Interviewer: What is the target, and where does the binder sit?

Designer: It is a HEAT repeat domain-containing protein from Actinomycetes. The site is mostly helical, with a nonpolar patch bordered by acidic side chains, and a 66-residue minibinder lies against it using its second and third helices. All structures and outcomes here are computed predictions, untested by experiment.

Interviewer: The target sequence is: MERLANLAAPLAAPGLGEVLCSIIERDISGLNTEDLVEILGDIGASEAAGSIFRMLQRRIAFDKPAYWLAQKSILALSEFGTEEADEYLRDMTRSDWPDPVRWHAAVALCVEDDLGFDEDRMLGHS

The starting binder is: SLEELAALKRAVSEAVDRAETLAEVRAIMRYFDRAARAQFRGDLDLDHRFTHFLLKVLREWRERHQ

Predicted structure:
């Protein structure tokens, strides 16, 4: 039961980020991609930013209505804190993306006020 | 409910105030994200509001610990 958690936490194995990137880029059926993205964020695998972004582009149409995969992806990109990750987050604020995703990405970049995004409007309250 | 949302936000804030490392903050956020998902079950408004809060918590913590 604890074996996978114990293996992941204490080892932080070199190359884990590369393996997980390969897995999410292949879009392998039957895997919990949200968990894989969460792990990438936990280990600080900032090289995964592009892999996460491309995976989300492919899957965003299936992520509605909760957008949980998008939420995990934005959290991971935000946790990386790199210029590359921020460029991807900036792209996700654009009109090509669903409003909740655009809003979350803008919050992660601290630009929601600059772009005129406010919580009630983006969530349909006003 | 908004009361439940406020309670979770408070719990996150209290836990994060004690955190000394980014890894601790990430663990706290992961735990409470899963708790909120279970508690809010399909209430997209509450779920999105909580995610907004978590992103702000992460941003604020980084600013304090630069």
């Amino acid at each position: 039961m604890e074996r996978l958690a114990n293996l992941a936490a204490p080892l932080a194995a070199p190359g884990l980020g590369e393996v997980l990137c390969s897995i999410i880029e292949r879009d392998i059926s039957g895997l919990n991609t949200e968990d894989l993205v969460e792990i990438l964020g936990d280990i600080g695998a900032s090289e995964a930013a592009g892999s996460i972004f491309r995976m989300l582009q492919r899957r965003i149409a299936f992520d509605k209505p909760a957008y949980w995969l998008a939420q995990k992806s934005i959290l991971a990109l935000s946790e990386f804190g790199t210029e590359e990750a921020d460029e991807y987050l900036r792209d996700m604020t654009r009109s090509d993306w669903p409003d909740p995703v655009r809003w979350h990405a803008a919050v992660a970049l601290c630009v929601e006020d600059d772009l005129g995004f406010d919580e009630d409007r983006m969530l349909g309250h006003s | 409910s908004l009361e439940e949302l406020a309670a979770l936000k408070r719990a996150v804030s209290e836990a994060v105030d004690r955190a000394e490392t980014l890894a601790e903050v990430r663990a706290i956020m992961r735990y409470f994200d899963r708790a909120a998902r279970a508690q809010f079950r399909g209430d997209l408004d509450l779920d999105h509001r909580f995610t907004h809060f978590l992103l702000k918590v992460l941003r604020e913590w980084r600013e304090r610990h630069q």

What does R59→N do in the binder's third helix?

Designer: The modelled interaction gets much weaker. R59 rests against C110 in a target loop, but the mutant cannot be placed reliably, so there are no new contacts to explain the drop. The starting design stays.

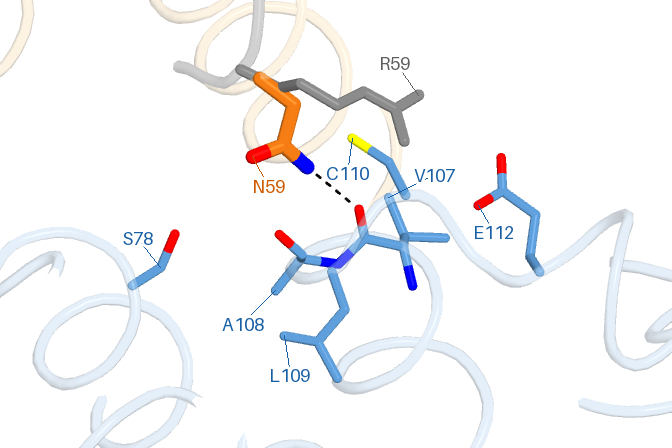
R59→N near target V107, A108 and C110, with the old side chain gray, the new one orange and target residues blue. Only one of the repeated predictions is pictured each time, with dashes for its possible hydrogen bonds; the description keeps to bonds found in a majority of the models.

Interviewer: What about R37→E in the second helix?

Designer: That is computed to be unfavorable. R37 forms a salt bridge with target E34 and lies against W68, though it is close to the target's positive K72. Glutamate might relieve that repulsion, but it would face a like charge in E34. The mutant's placement is uncertain, so I can only infer that arginine's contacts are worth more.

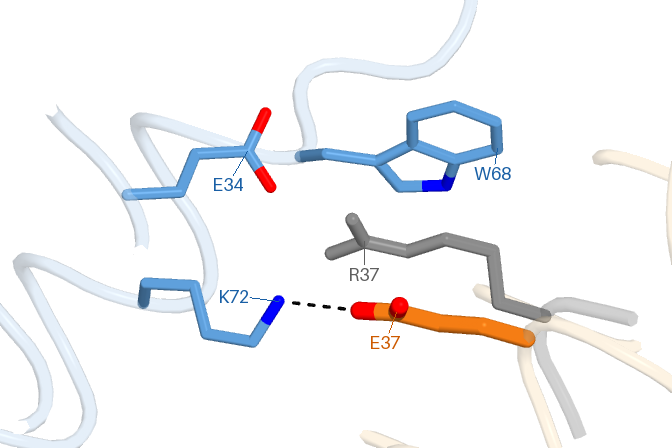
R37→E with target E34, W68 and K72.

Interviewer: And T51→F, in the third helix?

Designer: This mutant is superior by the score and becomes the best design so far. Threonine hydrogen-bonds to target Q71 and touches both Q71 and H104. Phenylalanine gives up the hydrogen bond, keeps both neighbors and reaches target L75. The larger ring probably fills this space better.

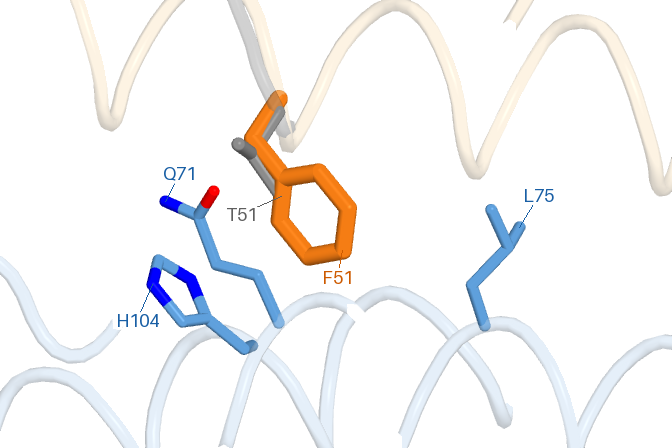
T51→F with target Q71, L75 and H104.

Interviewer: With F51 in place, what does R59→N do?

Designer: Now the modelled interaction gets stronger, and the mutation is kept. N59 still touches target C110 and adds a hydrogen bond to the backbone of V107. Elsewhere, binder H48 gains contact with target Y67 and hydrogen bonds to Q71 and H104, while binder H52 loses target H104 and binder L55 loses target L75. Only F51 distinguishes this from the earlier R59→N mutant, so perhaps the ring seats the helix where a short amide can reach the target backbone.

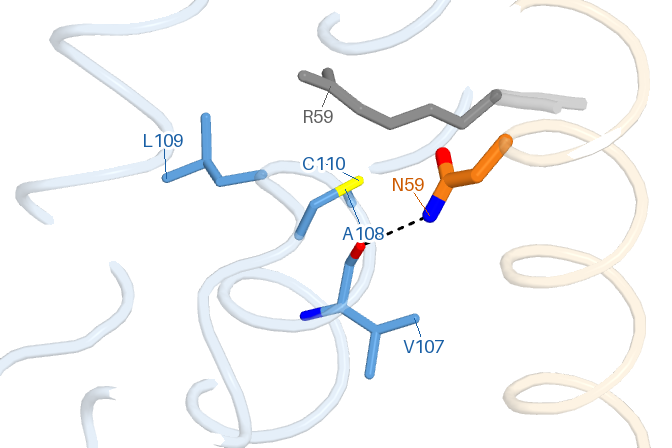
R59→N with target V107, A108, L109 and C110.

Interviewer: Starting from T51→F + R59→N, how does F51→M fare?

Designer: It is far inferior by the score. The ring lies against target Q71 and H104, whereas methionine yields no dependable arrangement. Since phenylalanine also outdoes threonine, a broad, rigid side chain seems to matter more than nonpolar character alone. F51 stays.

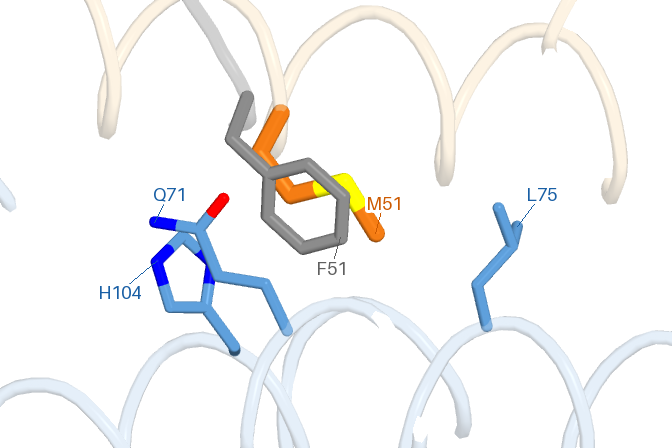
F51→M with target Q71, L75 and H104.

Interviewer: One helical turn along, what happens with L55→Y?

Designer: It is computed to be highly unfavorable. Leucine nestles against target H104 and V107, and with tyrosine the binder's position becomes uncertain. A likely reason is that this spot cannot accommodate a long ring with a polar tip.

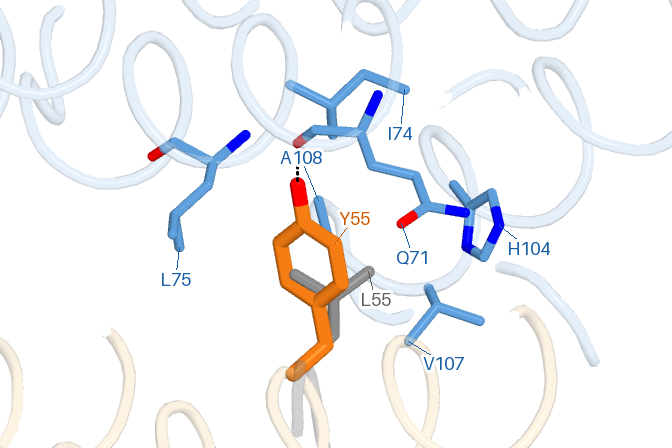
L55→Y with target I74, L75, H104, V107 and A108.

Interviewer: And L58→Q, further along that helix?

Designer: The modelled interaction weakens, so leucine stays. Both side chains only graze target L75, S78 and E79, and the contacts do not explain the difference. Glutamine may pay for adding a polar group that finds no partner.

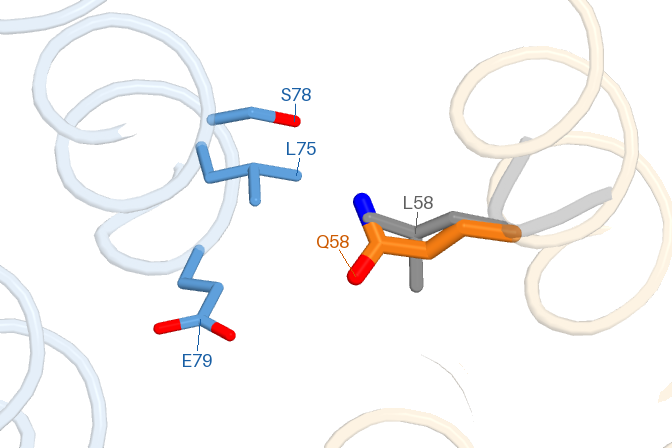
L58→Q with target L75, S78 and E79.

Interviewer: What does R62→M do, near the binder's C-terminus?

Designer: By the score, it is greatly inferior. R62 hydrogen-bonds to the backbone of target S78 and E79, and to the S78 side chain. Methionine cannot donate such bonds, which may be why the mutant has no well-defined placement. Arginine remains.

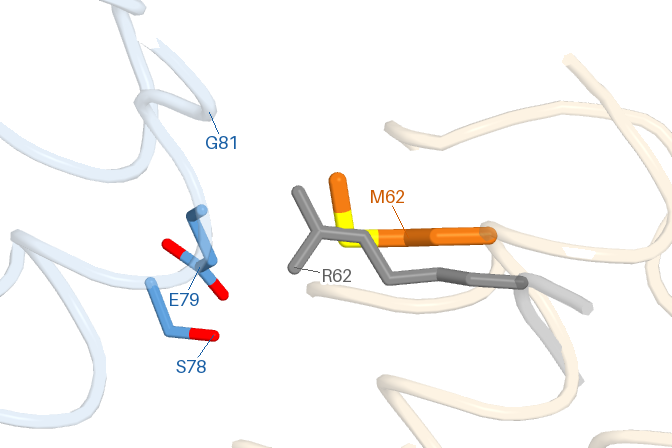
R62→M with target S78, E79 and G81.

Interviewer: How about L58→R?

Designer: That is computed to be favorable, and it joins the best design so far. Where leucine only skims the surface, arginine hydrogen-bonds to target S78. Binder H52 also gains a hydrogen bond to target E112, although binder R62 loses its bond to the S78 side chain and binder R26 stops touching target D42. Length and a positive charge near the target's acidic E79 plausibly supply what glutamine lacks.

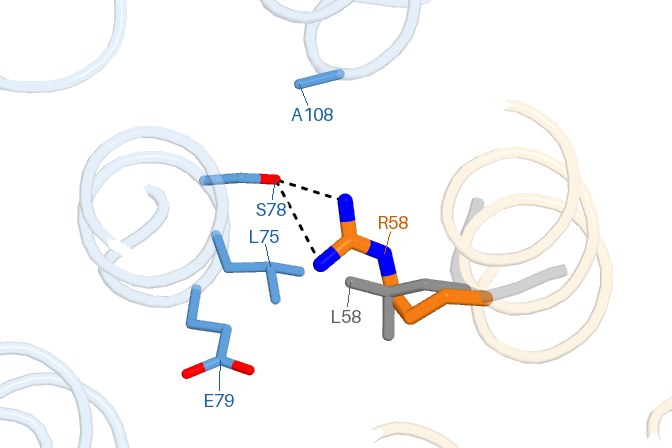
L58→R with target L75, S78, E79 and A108.

Interviewer: With R58 carried forward, what does H48→T do, earlier in the third helix?

Designer: It makes the modelled interaction weaker and is dropped. Histidine hydrogen-bonds to target Q71, H104 and the loop backbone at P65 and A66, while touching Y67, P100 and L123. Threonine touches target W103, H104 and L123 with none of those bonds, so it appears too short to reach the loop. Binder R26 gains a salt bridge to target D42, but binder H52 loses its bond to target E112.

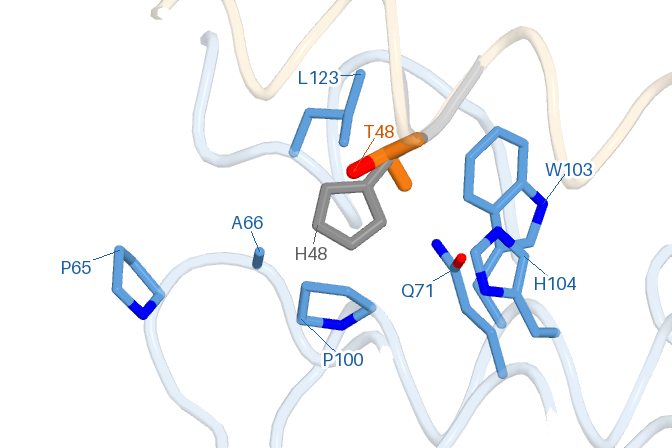
H48→T with target P65, A66, Q71, W103, H104 and L123.

Interviewer: What about L55→I?

Designer: The mutant is inferior by the score. In the best design so far, leucine meets target L75, H104 and V107, whereas isoleucine meets V107 and A108. Binder H48 also shifts, losing target Y67 and its hydrogen bonds to Q71 and H104, and leaning on H104 instead. Together with the tyrosine result, this suggests that leucine's particular shape suits the spot, and it stays.

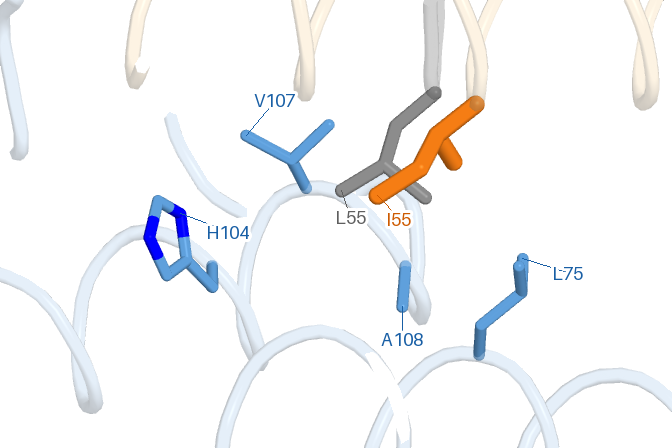
L55→I with target L75, H104, V107 and A108.

Interviewer: And H52→A, in the middle of that helix?

Designer: The modelled interaction strengthens, and the mutation is carried forward. Histidine touches target W103 and V107 and hydrogen-bonds to E112, while alanine keeps only W103. However, binder L55 gains target A108. Binder H48 trades its contact with target Y67 and its bonds to Q71 and H104 for packing and a backbone hydrogen bond with H104. A small side chain may let the helix settle better. H48 loses the same contacts with L55→I, so those losses alone do not seem to decide the outcome.

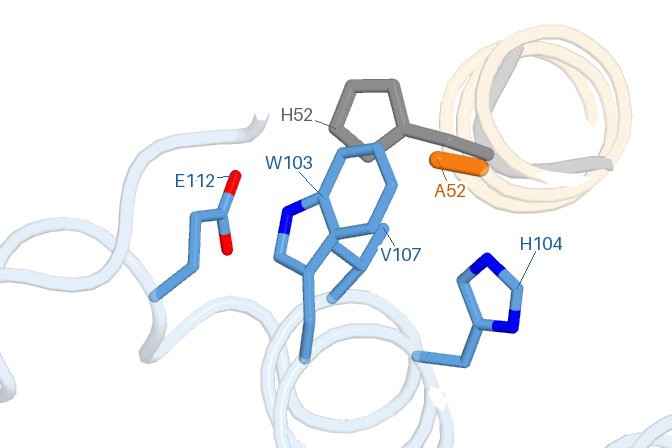
H52→A with target W103, H104, V107 and E112.

Interviewer: On that background, how does H48→F do?

Designer: It is about level by the score, so histidine stays. Phenylalanine loses the hydrogen bond to the target's A66 backbone but lies against A66 and Y67, and it retains P100, H104 and L123. Elsewhere, a salt bridge between binder R58 and target E79 disappears. Given the threonine result, a ring that spans this space may matter more than the bond to the loop.

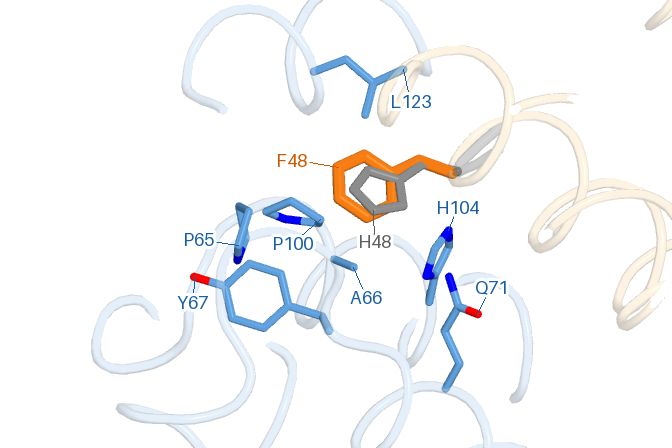
H48→F with target A66, Y67, P100, H104 and L123.

Interviewer: What comes of N59→D?

Designer: The modelled interaction is essentially unchanged, and N59 is retained. Aspartate loses the hydrogen bond to the target's V107 backbone and only brushes V107, A108 and C110. Binder R62 also loses its bond to the target's S78 backbone. This suggests that asparagine's earlier advantage owes more to its compact size than to its hydrogen bond.

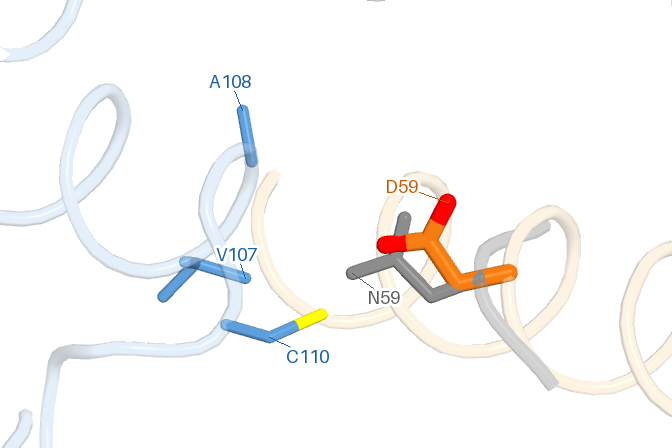
N59→D with target V107, A108 and C110.

Interviewer: And D47→Y, toward the start of the third helix?

Designer: It is computed to be roughly neutral and is not adopted. Aspartate hydrogen-bonds to target W68 and Q71. Tyrosine keeps a bond to Q71 and rests against both, while binder H48 adds packing with target A66. The extra packing may offset the lost bond.

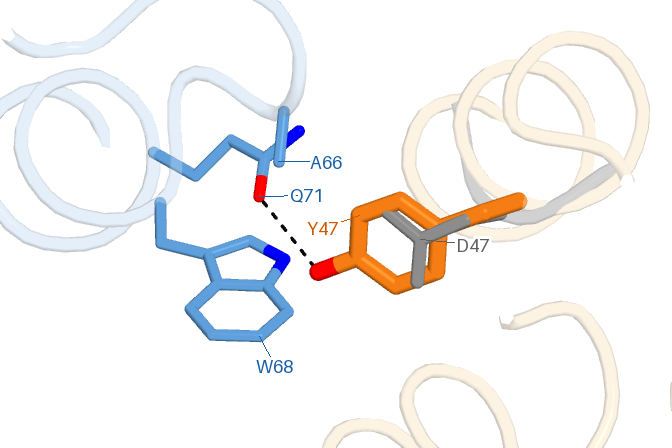
D47→Y with target A66, W68 and Q71.

Interviewer: What does K56→F do, on the same helix?

Designer: It is neither clearly superior nor inferior by the score, so lysine stays. Lysine lies against target V107, which phenylalanine hardly reaches. The ring apparently finds little to cover.

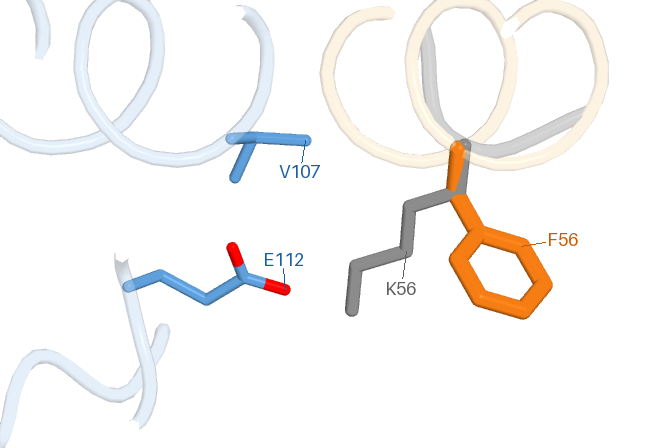
K56→F with target V107 and E112.

Interviewer: Which design is best overall?

Designer: The one carrying T51→F + H52→A + L58→R + R59→N. It is far superior to the start by the score, and its interface is predicted with confidence.

Its sequence is: SLEELAALKRAVSEAVDRAETLAEVRAIMRYFDRAARAQFRGDLDLDHRFFAFLLKVRNEWRERHQ

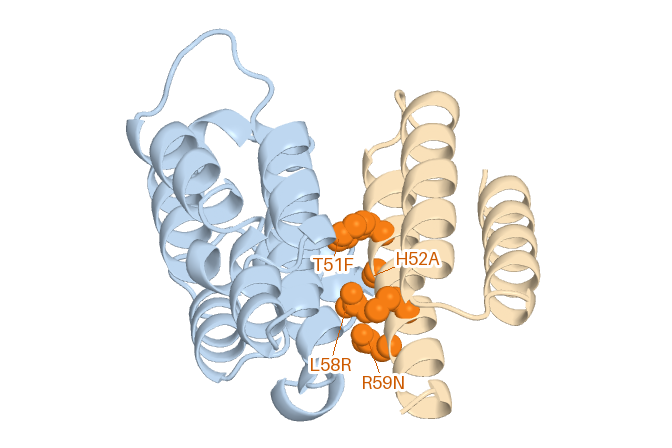
The whole final complex, with the target pale blue, the binder pale orange and side chains that differ from the start as orange spheres.

Interviewer: So what does this target want from a binder?

Designer: The predictions favor a third helix that fits closely around target Q71, H104 and V107. On the binder, that means a ring at 48, phenylalanine at 51, leucine at 55 and a small residue at 52. Compact asparagine or aspartate suits 59, though the evidence supports that only with F51 present.

Around this core, they favor arginines at binder 58 and 62, facing target S78 and E79, and at 37, facing target E34. Binder R26, R30, D33 and R49 add modelled salt bridges, but no mutant tests them. Positions 47 and 56 accept the aromatic residues tried without clear gain.

The predictions argue against threonine at 48, methionine at 51 or 62, tyrosine or isoleucine at 55, glutamine at 58 and a reversed charge at 37. They also favor revisiting a rejected mutation once the surrounding interface has changed.